User: The target is a DUF4926 domain-containing protein from Eubacteriales: MYYKQVMLYAVRTPCGEDVIEGEFVGVRTKSGNEYYGILYDVGSEELKVVVVTDSDKEVSIKYSDIESLSPESKDF

The starting binder is an antibody Fv: VH: EVQLVESGAEVKKPGSSVKVSCKASGGTSRIYSYTWVRQAPGQGLEWVGGFLNIVDRRNYAQKFQGRVTITADESTSTAYMELTSLTSEDTAVYYCARRDYKADEYSIPWGQGTLVTVSS VL: DIQLTQSPSSLSASVGDRVTITCQASQDIEGFLNWYQQKPGKAPNLLIYDASKLHTGVPSRFRGSGSGTDFTFTISSLQPEDIATYYCQQKYSSPWTFGQGTRLEIK

Predicted complex (target, then binder):
Amino acid sequence: MYYKQVMLYAVRTPCGEDVIEGEFVGVRTKSGNEYYGILYDVGSEELKVVVVTDSDKEVSIKYSDIESLSPESKDF
Amino acid sequence: EVQLVESGAEVKKPGSSVKVSCKASGGTSRIYSYTWVRQAPGQGLEWVGGFLNIVDRRNYAQKFQGRVTITADESTSTAYMELTSLTSEDTAVYYCARRDYKADEYSIPWGQGTLVTVSS
Amino acid sequence: DIQLTQSPSSLSASVGDRVTITCQASQDIEGFLNWYQQKPGKAPNLLIYDASKLHTGVPSRFRGSGSGTDFTFTISSLQPEDIATYYCQQKYSSPWTFGQGTRLEIK
């Protein structure tokens, strides 16, 4: 085992809160969908979450479709 | 590029147990999942169960509940599937697959499969 | 459990033909459906994920489409190396389930 430097992207919410890749998030979309899972890819136009509550489905959510995004605890 | 190598074929007697290993190389993601699927001779694919490391969550198909345990050892990058109380109906090739959750990549490598034969 | 029914169960086609395989889910699974190719004696190989997205390195002759309950897998121009059994698989809810498979042979 050795230490190594890594780069992690974060998304900044309108309130100025930074949520980093690897963190638990809750996302509500403007279309009314709600997702709880792990933020694993912060892209330029969308982010990706693996939903941890059932089947590990992976969702891509465009920033333009986000109603709210908040950091969550592991025990959500 | 993650590669998966499974343990060798096994011949087991009814009532015994088998533990199949799946060693990953090249995988570096902090968030990953393993999936175990089996295929009886001449039959289709059947999901056995899965493991998501970051929440330590395991899910098993109902027919295996109570007989299967899926574990992983991060220090050796090896997953295990143990199936107990074997019958001839458990004769199958057992595959592992791994998903590493990371930016700008979607890949699910599979192991080569482990034949488990259960016969008296 | 979500049942996936593939049609047809087997088919034969000539090199260069367009091949279509369908997968019908017993309930709405949105777009959470994968397609796998399995050649004899080999592990399954992911071709299409999330109904329509090509897995890395998969030739563009393979296509997937559909959402909800009805999904289609198409090979635009069949090649000799495409002899295999093809499976759909849902990732919408646990337990994950597979279709019964479609065996594809060359005439």

Where do they meet?

Reply: Mostly on the target's strands, where hydrophobic F24, I38, Y40 and V50 lie alongside charged D41, D56, K57 and E58, and on a loop carrying V52 and S55. The structures and binding changes here are computed by a model that scores predicted interfaces, not measured. Numbering is sequential along each chain.

User: What does heavy D104W do?

Reply: Heavy D104 hydrogen-bonds through its backbone to target D41, despite their like charges. The variant scores far below the parent sequence, meaning the best design so far, and has no reliable pose. Tryptophan's bulk may cost more than relieving the repulsion gains.

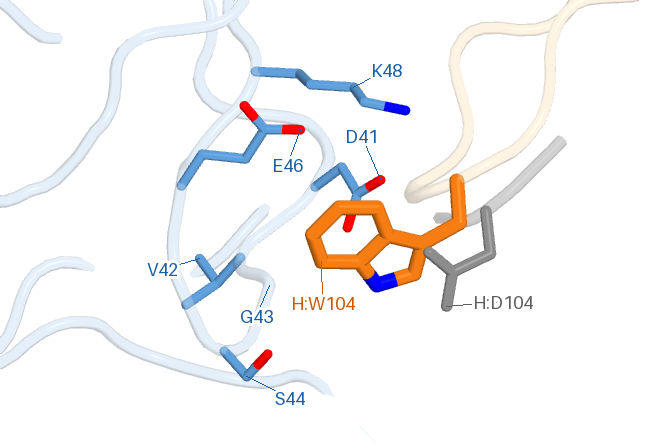
Heavy D104W is overlaid on the earlier pose near target D41, with the old side chain gray, the new one orange and target residues blue. Dashes in these pictures mark polar contacts in a single prediction; only those that persist from model to model count as bonds in the text.

User: And light F32V?

Reply: Light F32 rests against target K57 and V59. With valine, the design underperforms in silico. The position loses steady contact while other contacts shift, so valine is probably too short to replace the ring.

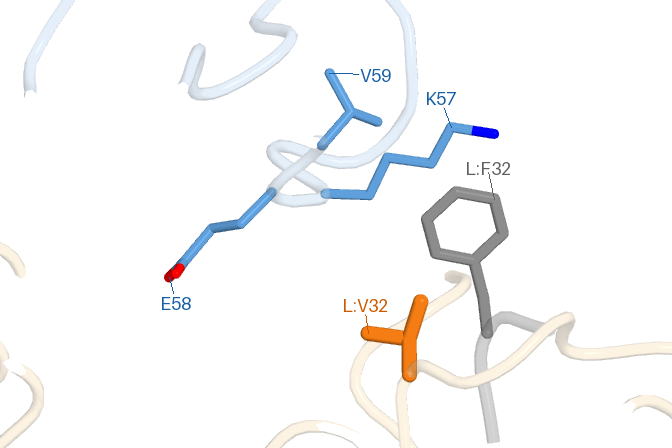
Light F32V appears with target K57, E58 and V59.

User: How does heavy L52P fare?

Reply: Heavy L52 lies against target V52 and D56. This variant is a much poorer predicted binder and cannot be placed with confidence. Proline may distort CDR-H2 as well as removing leucine's packing.

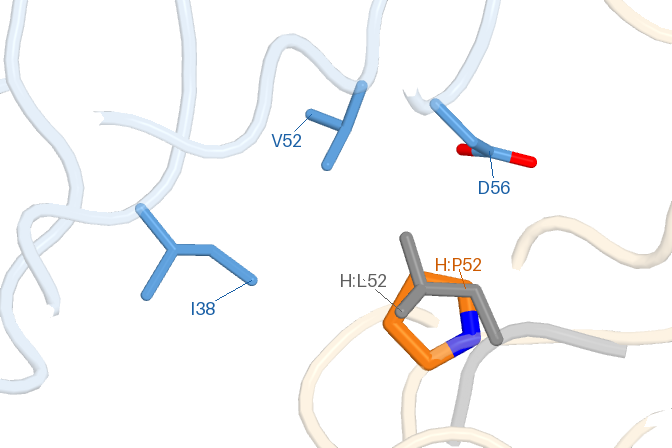
Heavy L52P is shown with target I38, V52 and D56.

User: What about light K91H?

Reply: Light K91 forms a salt bridge with target E58 and a backbone hydrogen bond to target S55. Histidine is far inferior by the score. No dependable pose emerges, but a shorter, mostly neutral ring may fit poorly beside this acidic patch.

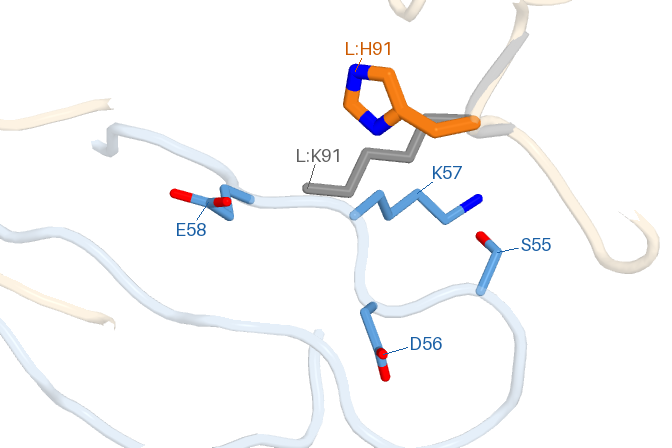
Light K91H is overlaid on the earlier pose near target S55 and E58.

User: Does heavy K102Y change anything?

Reply: Heavy K102 only grazes target Y40. The variant underperforms badly in silico, and its placement is uncertain. So slight a contact does not explain the loss.

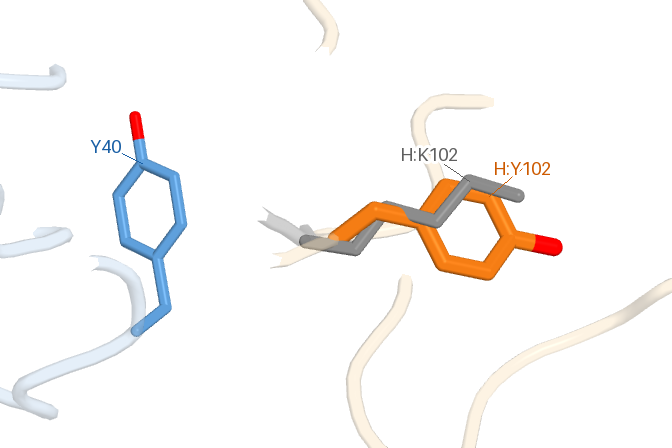
Heavy K102Y appears beside target Y40.

User: And heavy S33I?

Reply: Heavy S33, in CDR-H1, just brushes target D56. Isoleucine scores far below serine and leaves no trustworthy pose. There may be too little room for a branched hydrophobic side chain.

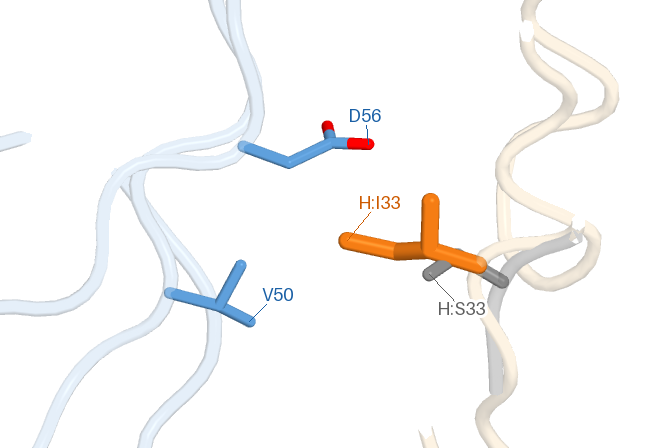
Heavy S33I is overlaid on the earlier pose near target V50 and D56.

User: What happens with heavy R30N?

Reply: Heavy R30 donates a hydrogen bond to the backbone of target G22. The variant scores about level with the parent sequence and is not kept. Asparagine makes no lasting contact, which suggests that the bond contributes little.

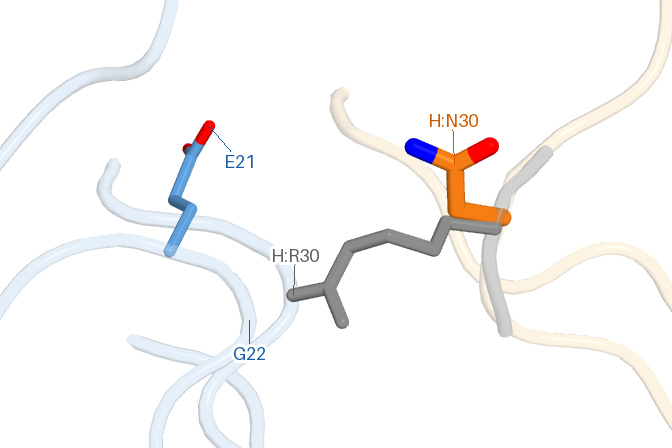
Heavy R30N is shown with target E21 and G22.

User: How about heavy R57L?

Reply: Heavy R57 hydrogen-bonds to the backbone of target V52 and forms a salt bridge with target D56. The edit gives a poorer predicted binder. Leucine packs against target V52, but that apparently cannot make up for the lost polar interactions.

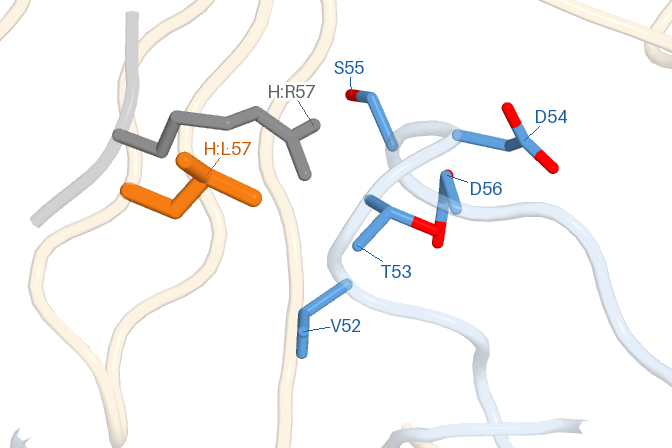
Heavy R57L appears with target V52 through D56.

User: What does light S94Y do?

Reply: Light S94, in CDR-L3, hydrogen-bonds through its backbone to target D54. The variant outperforms the parent sequence in silico and takes its place. Tyrosine lies against target S55 and D56 and hydrogen-bonds to the latter, so a ring with a polar tip seems to suit this surface.

Elsewhere, heavy I54 gains packing with target F24, and light Y92 with target K57. Heavy L52 loses contact with target V52, and light K91 loses its salt bridge to target E58, so that bridge alone may not explain the light K91H result.

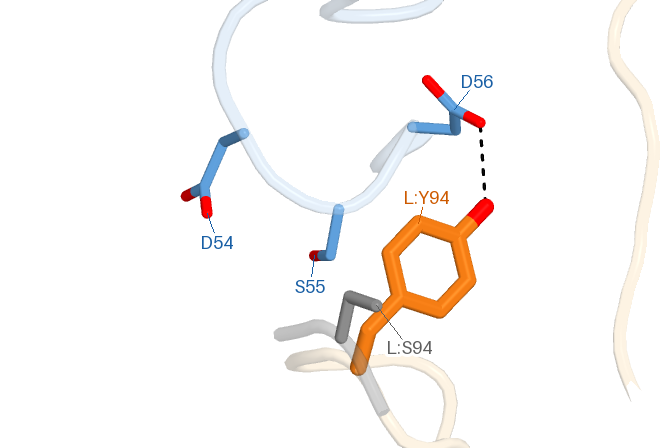
Light S94Y is shown with target D54, S55 and D56.

User: On that background, what about heavy Y106N?

Reply: Heavy Y106 now makes only glancing contact with target E58. The score is essentially unchanged, and tyrosine stays. Asparagine has no steady partner, and although some other contacts rearrange, the ring appears dispensable.

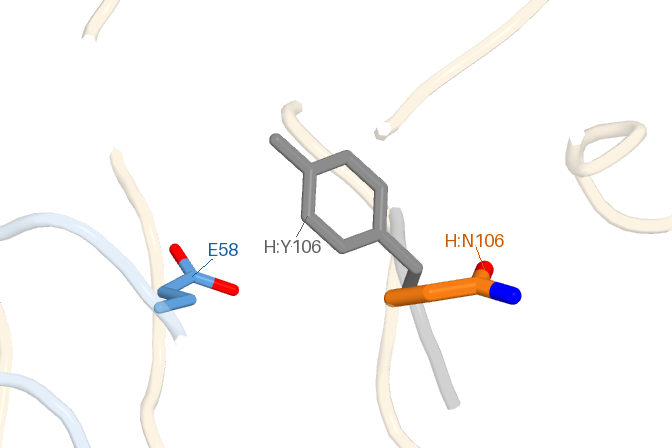
Heavy Y106N appears beside target E58.

User: And heavy Y101H?

Reply: Heavy Y101, in CDR-H3, nestles against target Y40, V50 and E58. Histidine scores far below it, with no reliable pose. The smaller, more polar ring probably covers this partly hydrophobic surface less well.

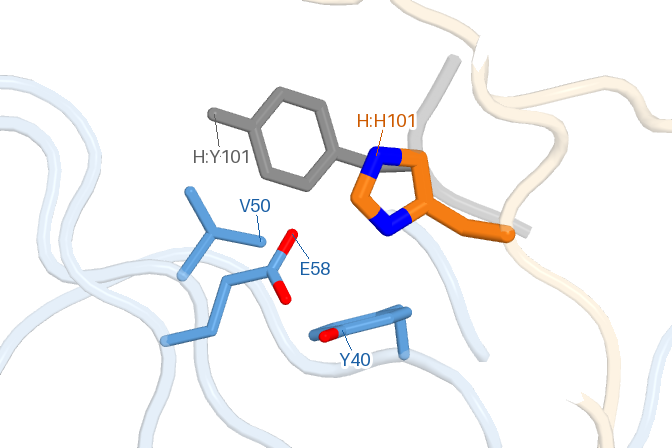
Heavy Y101H is shown with target Y40, V50 and E58.

User: How does heavy R99P fare?

Reply: Heavy R99 makes a salt bridge with target E58. By the score, the variant is greatly inferior, and the model cannot settle on a pose. Proline removes the charge and may also bend the base of CDR-H3, effects that this edit cannot separate.

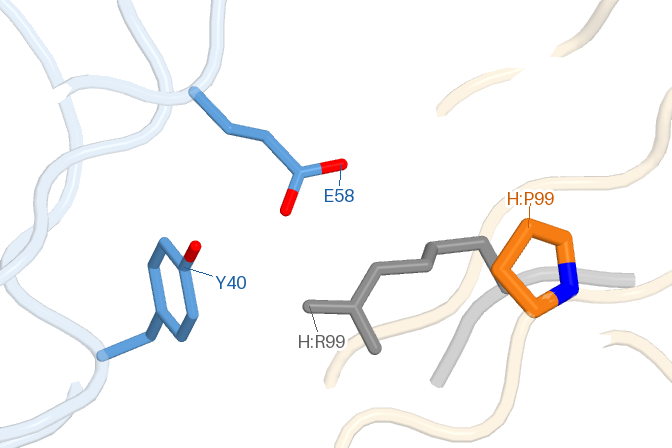
Heavy R99P is overlaid on the earlier pose near target Y40 and E58.

User: What about heavy Y101T?

Reply: The parent sequence still has tyrosine against target Y40, V50 and E58. Threonine makes a far poorer predicted binder, again without a dependable pose. Together with histidine, it suggests that this spot needs a large aromatic side chain, and that a hydroxyl or small ring is not enough.

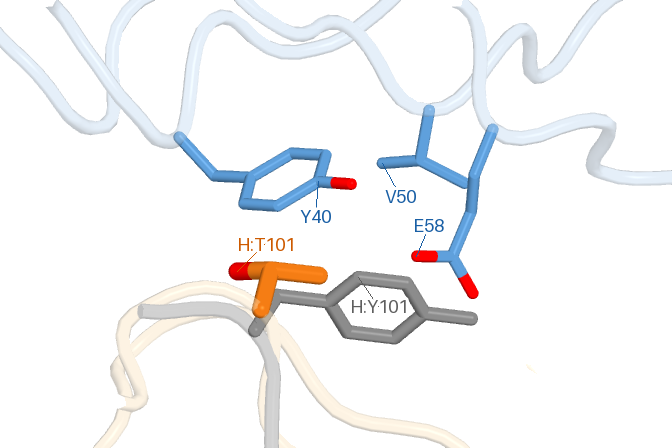
Heavy Y101T is overlaid on the earlier pose near target Y40, V50 and E58.

User: What happens with heavy A103R?

Reply: Heavy A103 touches target D41. This variant scores above the parent sequence, and the edit is carried forward. Arginine packs against target Y9, E21 and D41, forms a salt bridge with that glutamate and hydrogen-bonds to the backbone of target M7. Its own backbone pairs with that of target Y40. Length and positive charge likely let it engage an acidic area beyond alanine's reach.

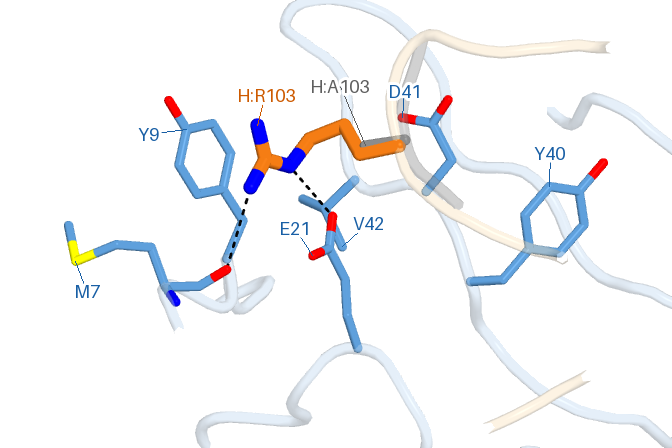
Heavy A103R appears with target M7, Y9, E21, Y40 and D41.

User: And light F32Y?

Reply: In the current parent sequence, light F32 leans on target K57. Tyrosine is superior by the score and is kept. It packs against the same lysine, so the contacts do not explain the gain. Given the valine result, a ring seems useful, and the hydroxyl may suit the polar surroundings.

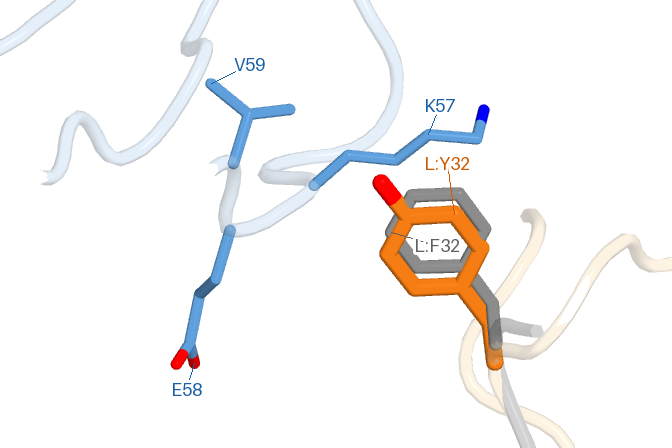
Light F32Y is shown with target K57, E58 and V59.

User: What does heavy R103S do?

Reply: Heavy R103 engages target M7, Y9, E21 and D41. The serine variant underperforms by a wide margin in silico. Only the packing with target D41 survives, and neighboring heavy D104 loses its backbone hydrogen bond to that residue, along with the close approach of like charges. As with alanine, a short side chain seems unable to span this area.

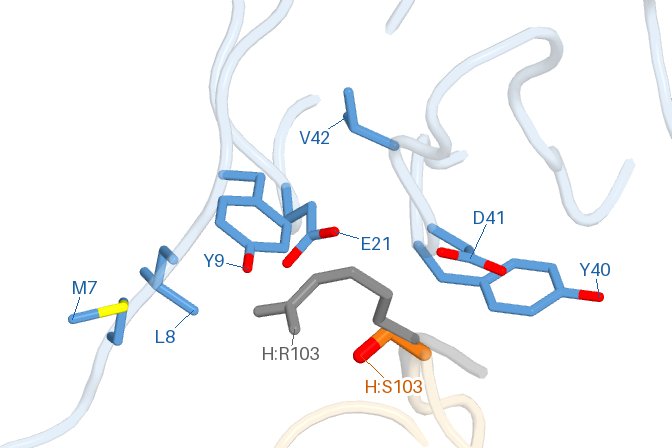
Heavy R103S appears with target M7, Y9, E21 and D41.

User: How about heavy E105S?

Reply: Heavy E105 has no stable contact with the target. The variant scores on a par with the parent sequence and is not adopted. Serine finds no partner either, which may be why the swap matters little.

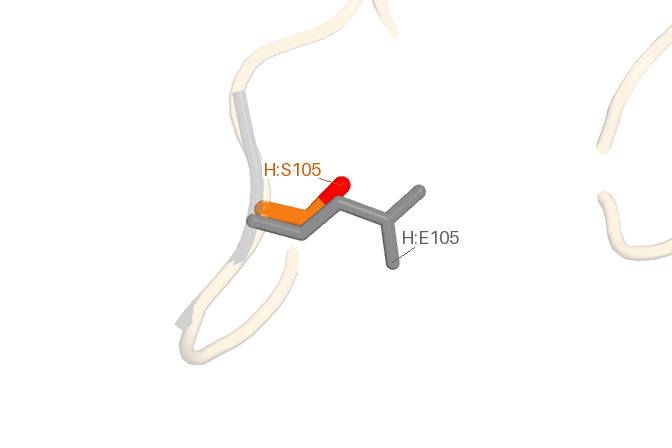
Heavy E105S is shown with no target residue near enough to draw.

User: Which design comes out best overall?

Reply: The one combining light S94Y, heavy A103R and light F32Y. It scores far above the start, and its interface is predicted with confidence.

Its sequence is: VH: EVQLVESGAEVKKPGSSVKVSCKASGGTSRIYSYTWVRQAPGQGLEWVGGFLNIVDRRNYAQKFQGRVTITADESTSTAYMELTSLTSEDTAVYYCARRDYKRDEYSIPWGQGTLVTVSS VL: DIQLTQSPSSLSASVGDRVTITCQASQDIEGYLNWYQQKPGKAPNLLIYDASKLHTGVPSRFRGSGSGTDFTFTISSLQPEDIATYYCQQKYSYPWTFGQGTRLEIK

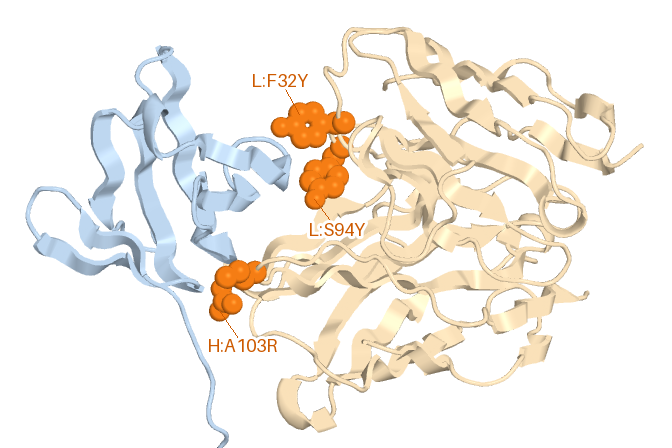
The whole final complex shows the target in pale blue, the binder in pale orange and the side chains that differ from the start as orange spheres.

User: So what does this target want from a binder?

Reply: The predictions favor arginines facing its acidic residues: heavy R57 at target D56, heavy R99 at target E58 and heavy R103 at target E21. They also favor tyrosines on surfaces that offer both packing and polarity: heavy Y101 on target Y40, V50 and E58, light Y32 on target K57, and light Y94 on target S55 and D56. Hydrophobic heavy I31, I54 and V55 cover the patch around target F24 and I38, though no variant tests them.

Heavy R30, E105 and Y106 each tolerate the smaller polar residue tried. The predictions disfavor proline at heavy 52 or 99, shorter side chains at heavy 57, 101 or 103 or light 32, and tryptophan at heavy 104. They also favor keeping heavy S33, heavy K102 and light K91, where the replacements tried sharply weaken predicted binding even though these residues make little direct contact in the final complex.